How can a small helical protein grip a surface where oily and charged side chains lie close together? It has to cover exposed leucines, a valine and a phenylalanine while offering partners to the polar groups around them. The surface here belongs to the receiver region of a bacterial response regulator receiver sensor signal transduction histidine kinase, and the binder has 88 residues.

Target sequence: MEEIRPTILAVDDHPANLNLLFDLLSDAGFDLLVAQSGESALSRAEKTTPDIILLDVMMPGLDGFETCRRLKANPHTQKIPVIFMTALSDTVDKVTGFELGAVDYITKPIQAEEVLARVRTHLTIQRRNYTGIIF

Starting binder: SEAERELRKAIKKVRRKARKVAKMLAKYKGMEQLVKILHEVAERLLGASSIDEVEDELLFMRVVLLKAKKKGVPADVIEKYLKFLDSD

A model of the two together, with the target as the first chain:
């Protein structure tokens, strides 16, 4: 096996967004897992420990902010980088996603180059921290 | 309990659907990645603890079918299997 495919958990209650993300990420060398709710995302993250979580903010029931808070409160999932997906920067500013533990944001509508850049950036940072290499 | 029995039935049914979609896709060139994904879906379903997790996998299989259509599987075949995922 000559490639390592990082696993990304995409959490969004709209199938069209998940279809777009799968199309983009699978072609770019990533494996995708999906969840349609915050509740199933929590269970899936604990069972599979993905390398990054892309987390929609606006979901019915358990929303993205509360989902992120619970991910960061759980020792099994707290180290997984979370990138929010949001339609409006005002919503993210008001809640202050960094205070909840997210590492970055992607604006909707989803643009391929932004998603790939954010994902690759935070995978690089995660690998440096995981390997203990100090620069 | 009744909920646990219904979950086991749903898991078994959707695992069969994943394998049937994988078998269909295996007939086409260039589908190896998607076939592997469907086998992984079937394996993940063994650990599902809620109906919501089973529904997540069903949705994912629809996403896989739409990708297969883009990769050249005829549209009428894809529509047949999308309906198959909704059956039962």
């Amino acid at each position: 096996m000559e490639e390592i495919r990082p696993t990304i958990l995409a959490v969004d209650d709209h199938p069209a967004n998940l279809n777009l993300l799968f199309d983009l990420l699978s072609d770019a060398g990533f494996d995708l897992l999906v969840a349609q709710s915050g509740e199933s995302a929590l269970s899936r993250a604990e069972k599979t420990t993905p390398d990054i979580i892309l987390l929609d903010v606006m979901m019915p029931g358990l929303d993205g902010f509360e989902t992120c808070r619970r991910l960061k409160a759980n020792p099994h999932t707290q180290k997984i980088p979370v990138i929010f997906m949001t339609a409006l920067s005002d919503t993210v500013d008001k809640v202050t996603g960094f205070e909840l533990g997210a590492v970055d944001y992607i604006t909707k509508p989803i643009q391929a180059e932004e998603v790939l850049a954010r994902v690759r950036t935070h995978l690089t940072i995660q690998r440096r921290n995981y390997t203990g290499i100090i620069f | 309990s009744e909920a646990e029995r219904e979950l086991r039935k749903a898991i078994k049914k959707v695992r069969r659907k994943a394998r049937k979609v994988a078998k269909m896709l295996a007939k086409y060139k260039g589908m190896e990645q998607l076939v592997k994904i469907l086998h992984e879906v079937a394996e993940r379903l063994l650990g599902a603890s809620s109906i919501d997790e089973v529904e997540d996998e069903l949705l994912f299989m629809r996403v896989v079918l739409l990708k297969a259509k883009k990769k050249g599987v005829p549209a009428d075949v894809i529509e047949k299997y999308l309906k198959f995922l909704d059956s039962d």

Every structure here is a computed model, and whether an edit raises, lowers or preserves binding is likewise calculated, never measured. Each candidate is built from and compared with the working design, the best one so far.

## E6R and Q33H

The binder's Glu6, in its first helix, has no lasting target contact, and Gln33, in its second, grazes the target's Arg5 and Ser26. Do E6R and Q33H together make it bind better?

Yes, predicted binding goes up, and both edits enter the working design. His33 hydrogen-bonds to the target's Arg5 and packs against it, while Arg6 makes no steady contact. The histidine ring is the likelier contributor, but neither edit is tried alone.

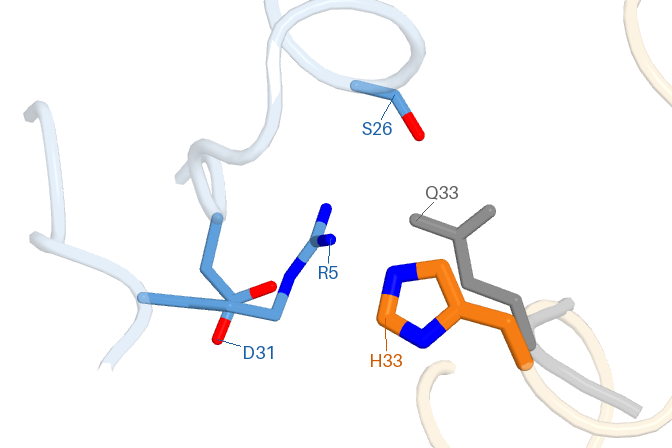
Q33H beside the target's Arg5, Ser26 and Asp31, with the old side chain gray, the new one orange and target residues blue. Here and below, any dashes link polar atoms that lie close in one sampled model; some don't hold up in repeat predictions, and the text doesn't count them.

## E55A

Glu55, in the binder's third helix, only brushes the target's Gln36. Does E55A hurt binding?

No, predicted binding is essentially unchanged, and Glu55 stays. Alanine brushes the same residue, suggesting that the acid contributes little.

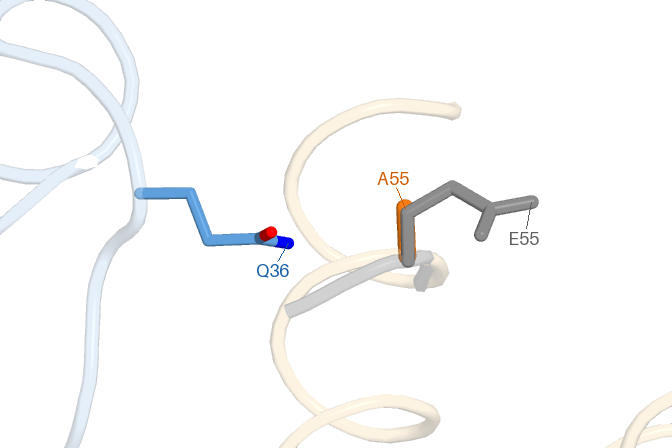
E55A near the target's Gln36.

## E53V

The binder's Glu53, also in the third helix, hydrogen-bonds to the target's Ser43 and forms a salt bridge with Lys47. What verdict describes the predicted effect of E53V?

Decline. Valine packs against the target's Arg44 but can make neither polar interaction, and the binder's Ser49 switches its hydrogen bond from Lys47 to Ser43. Nonpolar contact seems a poor substitute here, so Glu53 remains.

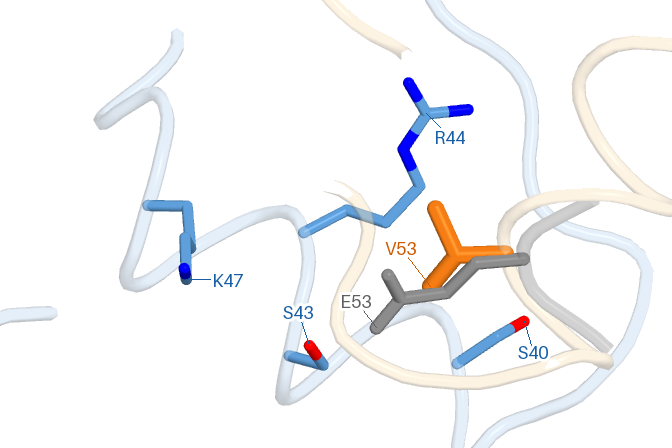
E53V with the target's Ser40, Ser43, Arg44 and Lys47.

## S49A and F60Y

The binder's loop residue Ser49 hydrogen-bonds to the target's Lys47, and Phe60, in the third helix, rests on Phe22, Leu32 and Val34. How do S49A and F60Y affect complex formation?

It is predicted to be strongly disfavored, and neither edit is kept. Ala49 loses the hydrogen bond. Tyr60 retains the packing and bonds to the Leu32 backbone, while the binder's Val64 leaves Phe22. Either the missing hydroxyl at 49 or the added one at 60 could be responsible.

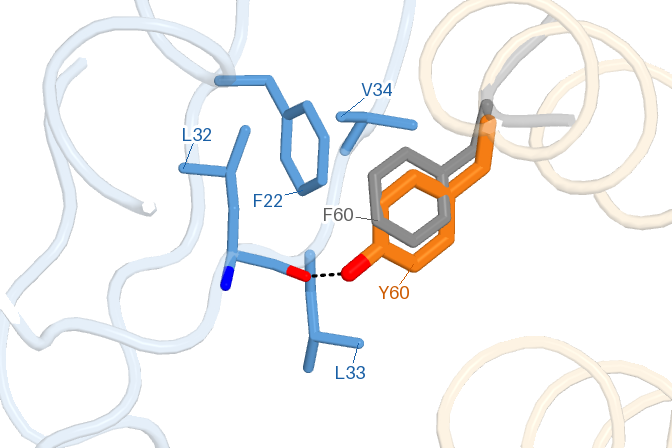
F60Y among the target's Phe22, Leu32, Leu33 and Val34.

## L59F

Leu59, in the binder's third helix, lies against the target's Pro15 and Gln36. How would L59F change engagement?

It greatly weakens predicted engagement, so leucine stays. Phenylalanine keeps those partners and adds Leu18, so the contacts alone do not explain the loss. A rigid ring may fit this spot less comfortably than a branched chain.

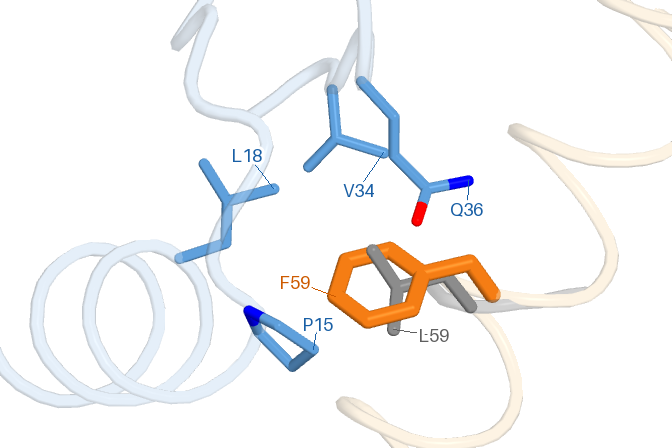
L59F with the target's Pro15, Leu18, Val34 and Gln36.

## E53D

The binder's Glu53 reaches both Ser43 and Lys47 on the target. Does E53D, which shortens it but keeps the charge, improve binding?

No, it is predicted to bind far worse and is dropped. Asp53 preserves the salt bridge but misses Ser43, and the binder's Gly47 loses its backbone hydrogen bond to Lys47, although Leu59 gains Leu18. Together with the valine result, this suggests that reach matters as well as charge.

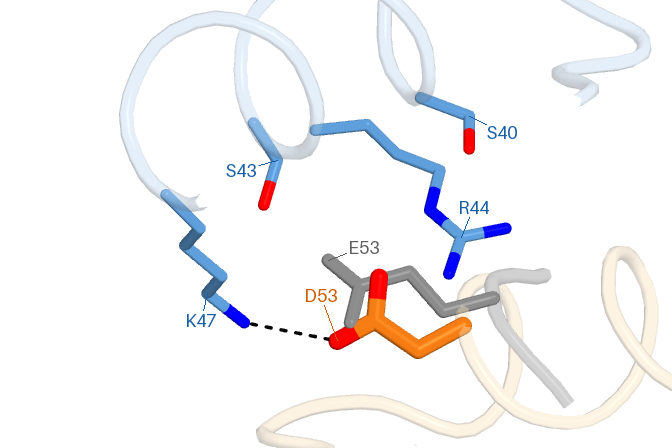
E53D beside the target's Ser40, Ser43, Arg44 and Lys47.

## E55Q

The binder's Glu55 makes only glancing contact with the target's Gln36. Does replacing its acid with an amide, E55Q, harm binding?

No, predicted binding holds about level, and the working design is unchanged. Glutamine touches Gln36 just as lightly, again implying that this charge is dispensable.

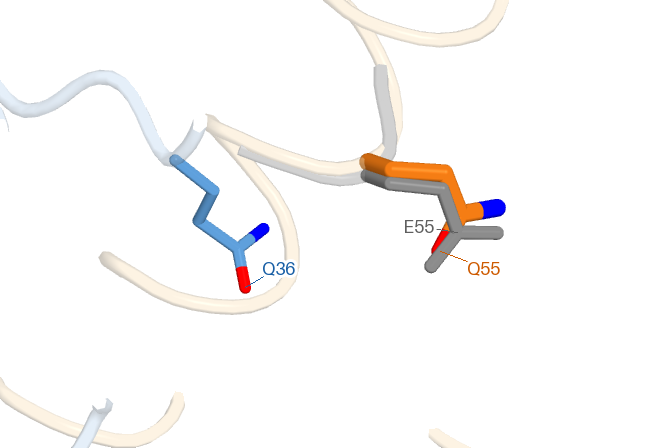
E55Q next to the target's Gln36.

## E57M and L59N

In the binder's third helix, Glu57 forms a salt bridge with the target's Arg44, and Leu59 covers Pro15 and Gln36. What is predicted for E57M with L59N?

Decline, and a steep one, so both are discarded. The model cannot place this candidate reliably, leaving its contacts unknown. Removing a charge partner and making an oily contact polar could each be costly, and their effects cannot be separated.

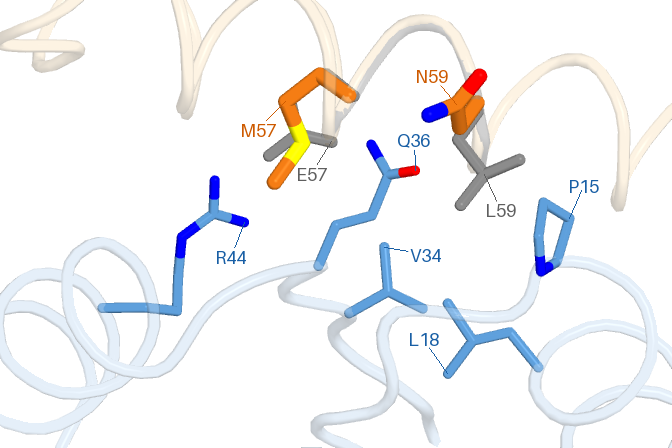
E57M and L59N laid onto the working design's pose, with the target's Pro15, Leu18, Val34, Gln36 and Arg44.

## V63L

Val63, further along the binder's third helix, sits against the target's Asn19 and Phe22. What does V63L do to complex formation?

It is predicted to be favored, and Leu63 joins the working design. Leucine keeps both partners and extends to Leu18, though the binder's Leu34 loses touch with Phe22. The longer side chain probably covers nonpolar surface that valine cannot reach, and leucine also suits helices better.

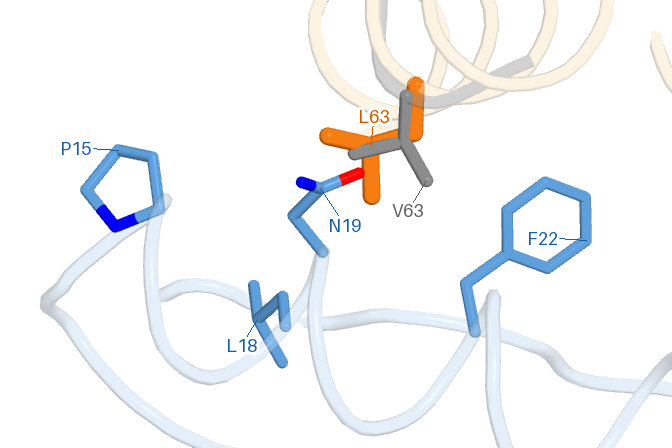
V63L with the target's Pro15, Leu18, Asn19 and Phe22.

## E55R and D56Q

The binder's Glu55 skims the target's Gln36. Its neighbor Asp56 packs against Ala35 and Gln36 and hydrogen-bonds to Ser40 and to the backbone and side chain of Gln36. How would E55R with D56Q alter engagement?

Predicted engagement falls sharply, and neither edit survives. Gln56 keeps the packing and backbone bond but loses the bonds to the Gln36 and Ser40 side chains. Arg55 has no stable partner, and the binder's Leu59 slips off Pro15. Since position 55 tolerates alanine and glutamine, suspicion falls on D56Q, though arginine is not cleared.

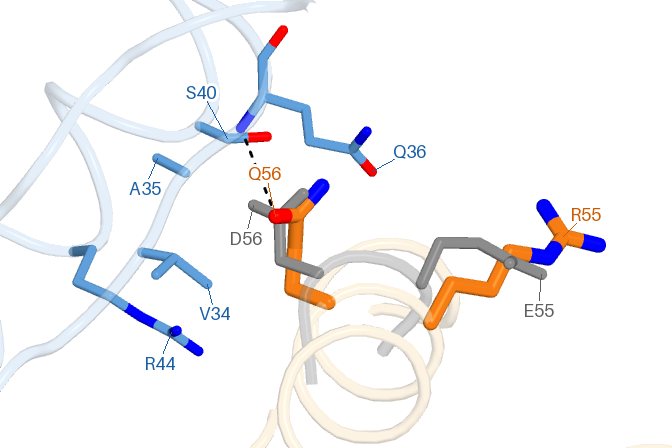
D56Q and E55R with the target's Val34, Ala35, Gln36, Ser40 and Arg44.

## E57P

The binder's Glu57 pairs with the target's Arg44. Does E57P give tighter binding?

No, predicted binding is far worse, and no dependable bound arrangement emerges. Proline cannot form the salt bridge and lacks the backbone NH that a helix needs, so it may also distort the main binding helix. Glu57 stays.

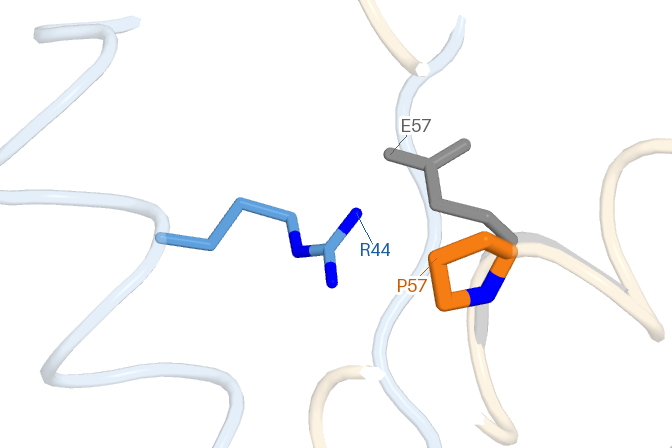
E57P near the target's Arg44.

## L63F

The binder's Leu63 contacts the target's Leu18, Asn19 and Phe22. Is L63F harmful?

No, predicted binding is about the same, and leucine is retained. The ring also reaches Pro15, and the binder's Phe60 picks up Leu32, but Val64 loses Phe22. There appears to be room for extra bulk, with gains and losses roughly cancelling.

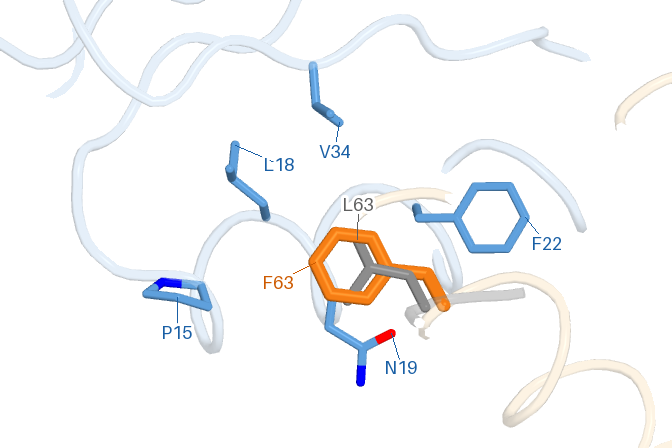
L63F among the target's Pro15, Leu18, Asn19, Phe22 and Val34.

## F60I

The binder's Phe60 spans the target's helical Phe22 and the strand residue Val34. Which word sums up the prediction for F60I?

Decline, so the edit is set aside. Ile60 lies on Leu33 and Val34, and neither it nor the binder's Val64 touches Phe22. The binder's Asp56 also shifts its packing from Gln36 to Val34. Isoleucine is nonpolar but seems too short to bridge helix and strand.

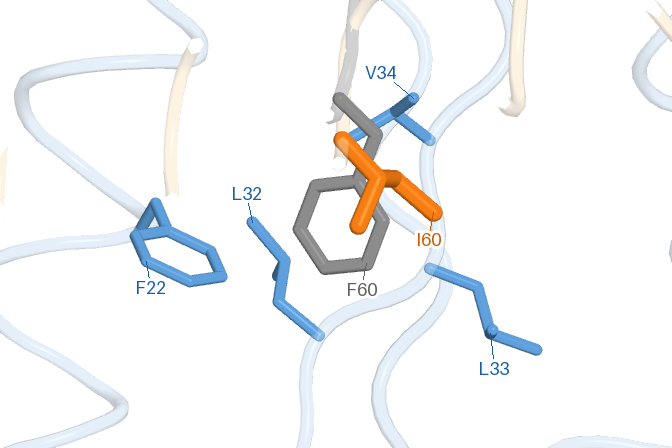
F60I with the target's Phe22, Leu32, Leu33 and Val34.

## F60R

With the binder's Phe60 still on the target's Phe22 and Val34, how does F60R bear on complex formation?

It is predicted to be disfavored, and arginine is not adopted. Arg60 bonds to the Leu32 backbone and packs on Leu33, but abandons both original partners and brings positive charge near the target's Arg44. Lost packing and repulsion probably outweigh the new bond.

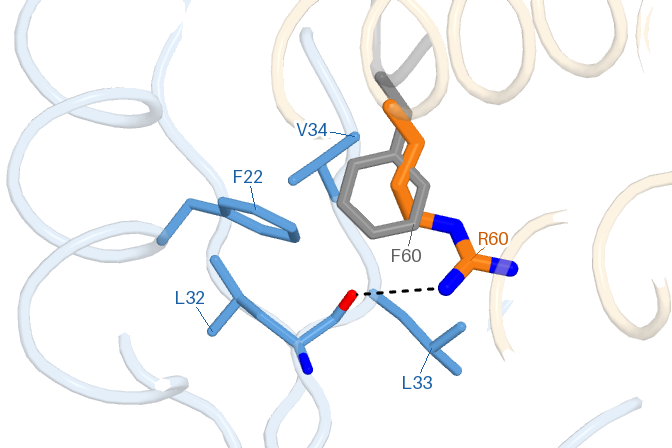
F60R beside the target's Phe22, Leu32, Leu33 and Val34.

## F60W

F60W puts a larger ring where the binder's Phe60 meets the target's Phe22 and Val34. What happens to engagement?

It is predicted to weaken greatly, so Phe60 remains. Tryptophan keeps both partners and adds Leu32, yet the binder's His33 loses its hold on Arg5 and Val64 comes off Phe22. The bulk may push neighboring contacts apart, suggesting that this site selects for size and shape.

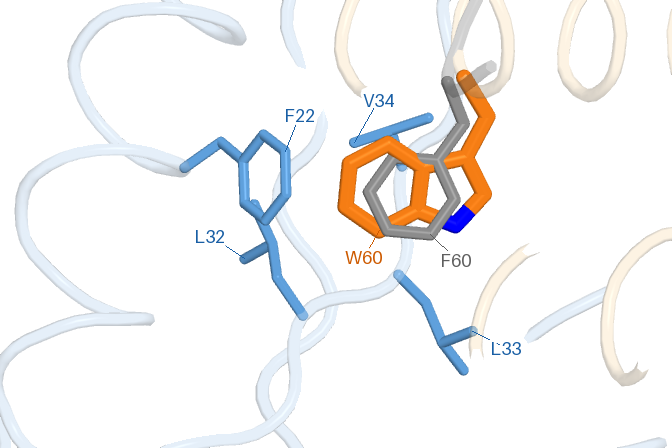
F60W against the target's Phe22, Leu32, Leu33 and Val34.

## D52N and L66I

In the binder's third helix, Asp52 grazes the target's Ser40, and Leu66 now only grazes Asn19. Do D52N and L66I improve binding?

No, predicted binding stays about the same, and neither is carried forward. The replacements make the same faint contacts, as might be expected of conservative edits at the rim.

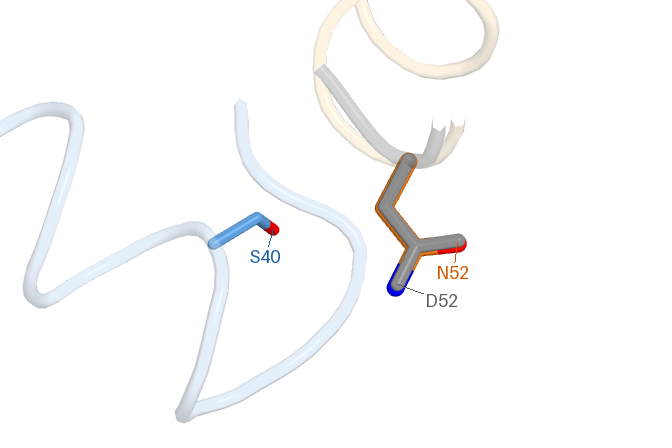
D52N near the target's Ser40.

## D52L

The binder's Asp52 lies just within reach of the target's Ser40. Does the nonpolar edit D52L damage binding?

No, the prediction hardly moves, and Asp52 stays. Leucine skims Ser37, Glu39 and Ser40, polar residues that probably offer it little to pack against.

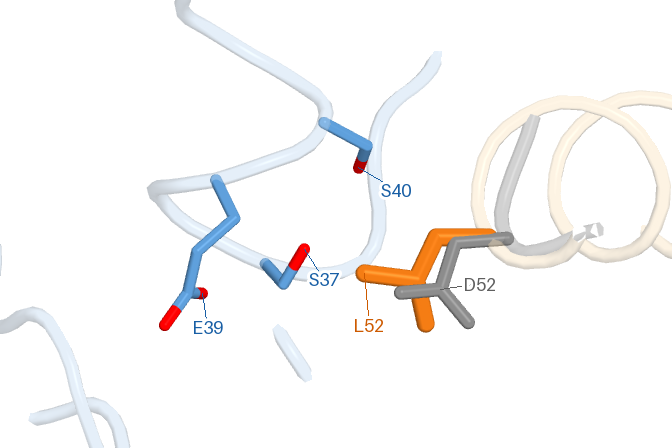
D52L with the target's Ser37, Glu39 and Ser40.

## L59Y

The binder's Leu59 rests on the target's Pro15 and Gln36. What verdict fits the predicted effect of L59Y?

Decline, by a wide margin, and leucine is kept. Tyrosine adds packing on Leu18 and a hydrogen bond to the Pro15 backbone, while the binder's Asp56 stops packing on Gln36. As with phenylalanine, added contacts do not explain the result, and the ring itself may fit poorly.

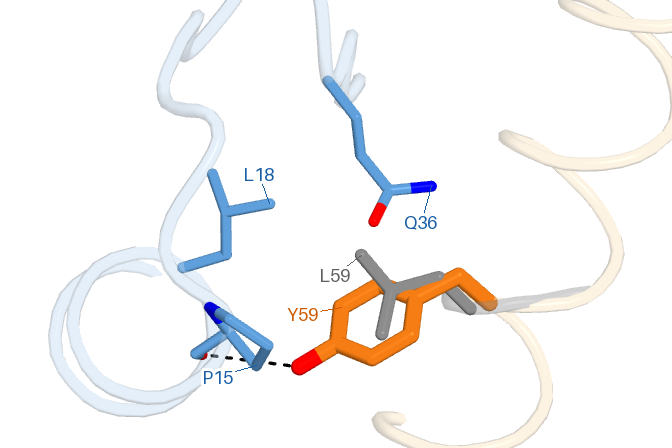
L59Y beside the target's Pro15, Leu18 and Gln36.

## E53Q and F60Y

The binder's Glu53 holds the target's Ser43 and Lys47, while Phe60 covers Phe22 and Val34. How do E53Q and F60Y influence complex formation?

It is predicted to be heavily disfavored, and both are left out. Gln53 keeps the Ser43 bond but loses the salt bridge. Tyr60 keeps its packing and again bonds to the Leu32 backbone, while the binder's Asp56 loses its packing on Gln36. The missing charge is a plausible cause, but tyrosine appears only in paired edits, so its share is unknown.

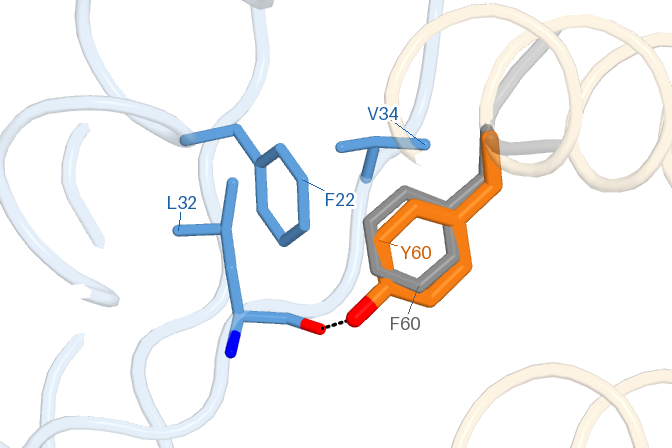
F60Y with the target's Phe22, Leu32 and Val34.

## What this target wants

The best design carries E6R, Q33H and V63L. It is predicted to bind far better than the start, with a confidently modelled interface.

Final binder: SEAERRLRKAIKKVRRKARKVAKMLAKYKGMEHLVKILHEVAERLLGASSIDEVEDELLFMRLVLLKAKKKGVPADVIEKYLKFLDSD

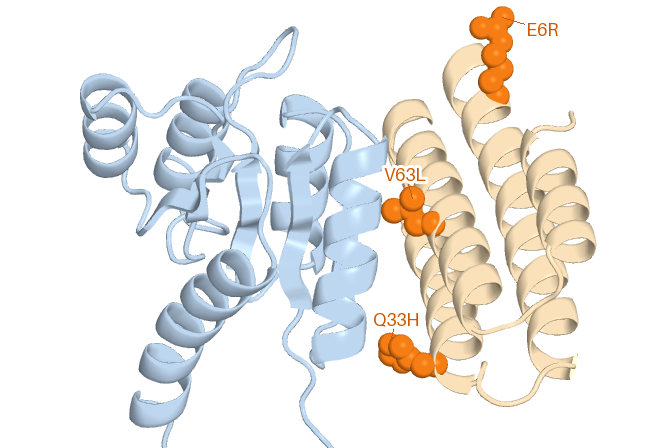
The whole final complex, with the target pale blue, the binder pale orange and side chains that differ from the start as orange spheres.

The predictions favor a binder whose third helix lays well-fitted nonpolar side chains across the target's Pro15, Leu18, Phe22 and Val34. That means leucine at 59, phenylalanine at 60, and leucine or phenylalanine rather than valine at 63.

Around that patch, they favor acids of the right length. Glu53 serves the target's Ser43 and Lys47, and, on less direct evidence, Asp56 serves Gln36 and Ser40 while Glu57 pairs with Arg44. The binder's His33 against the target's Arg5 looks useful, though it is never separated from E6R. The binder's Lys67 and Lys70 meet the target's acidic Asp23, and Lys67 also meets Asp27, but neither lysine is tested.

Binder positions 52, 55 and 66 appear tolerant, with no predicted gain from the edits tried. The models argue against aromatic rings at 59, smaller, bulkier or positively charged replacements at 60, a shorter or nonpolar side chain at 53, and proline within the binding helix.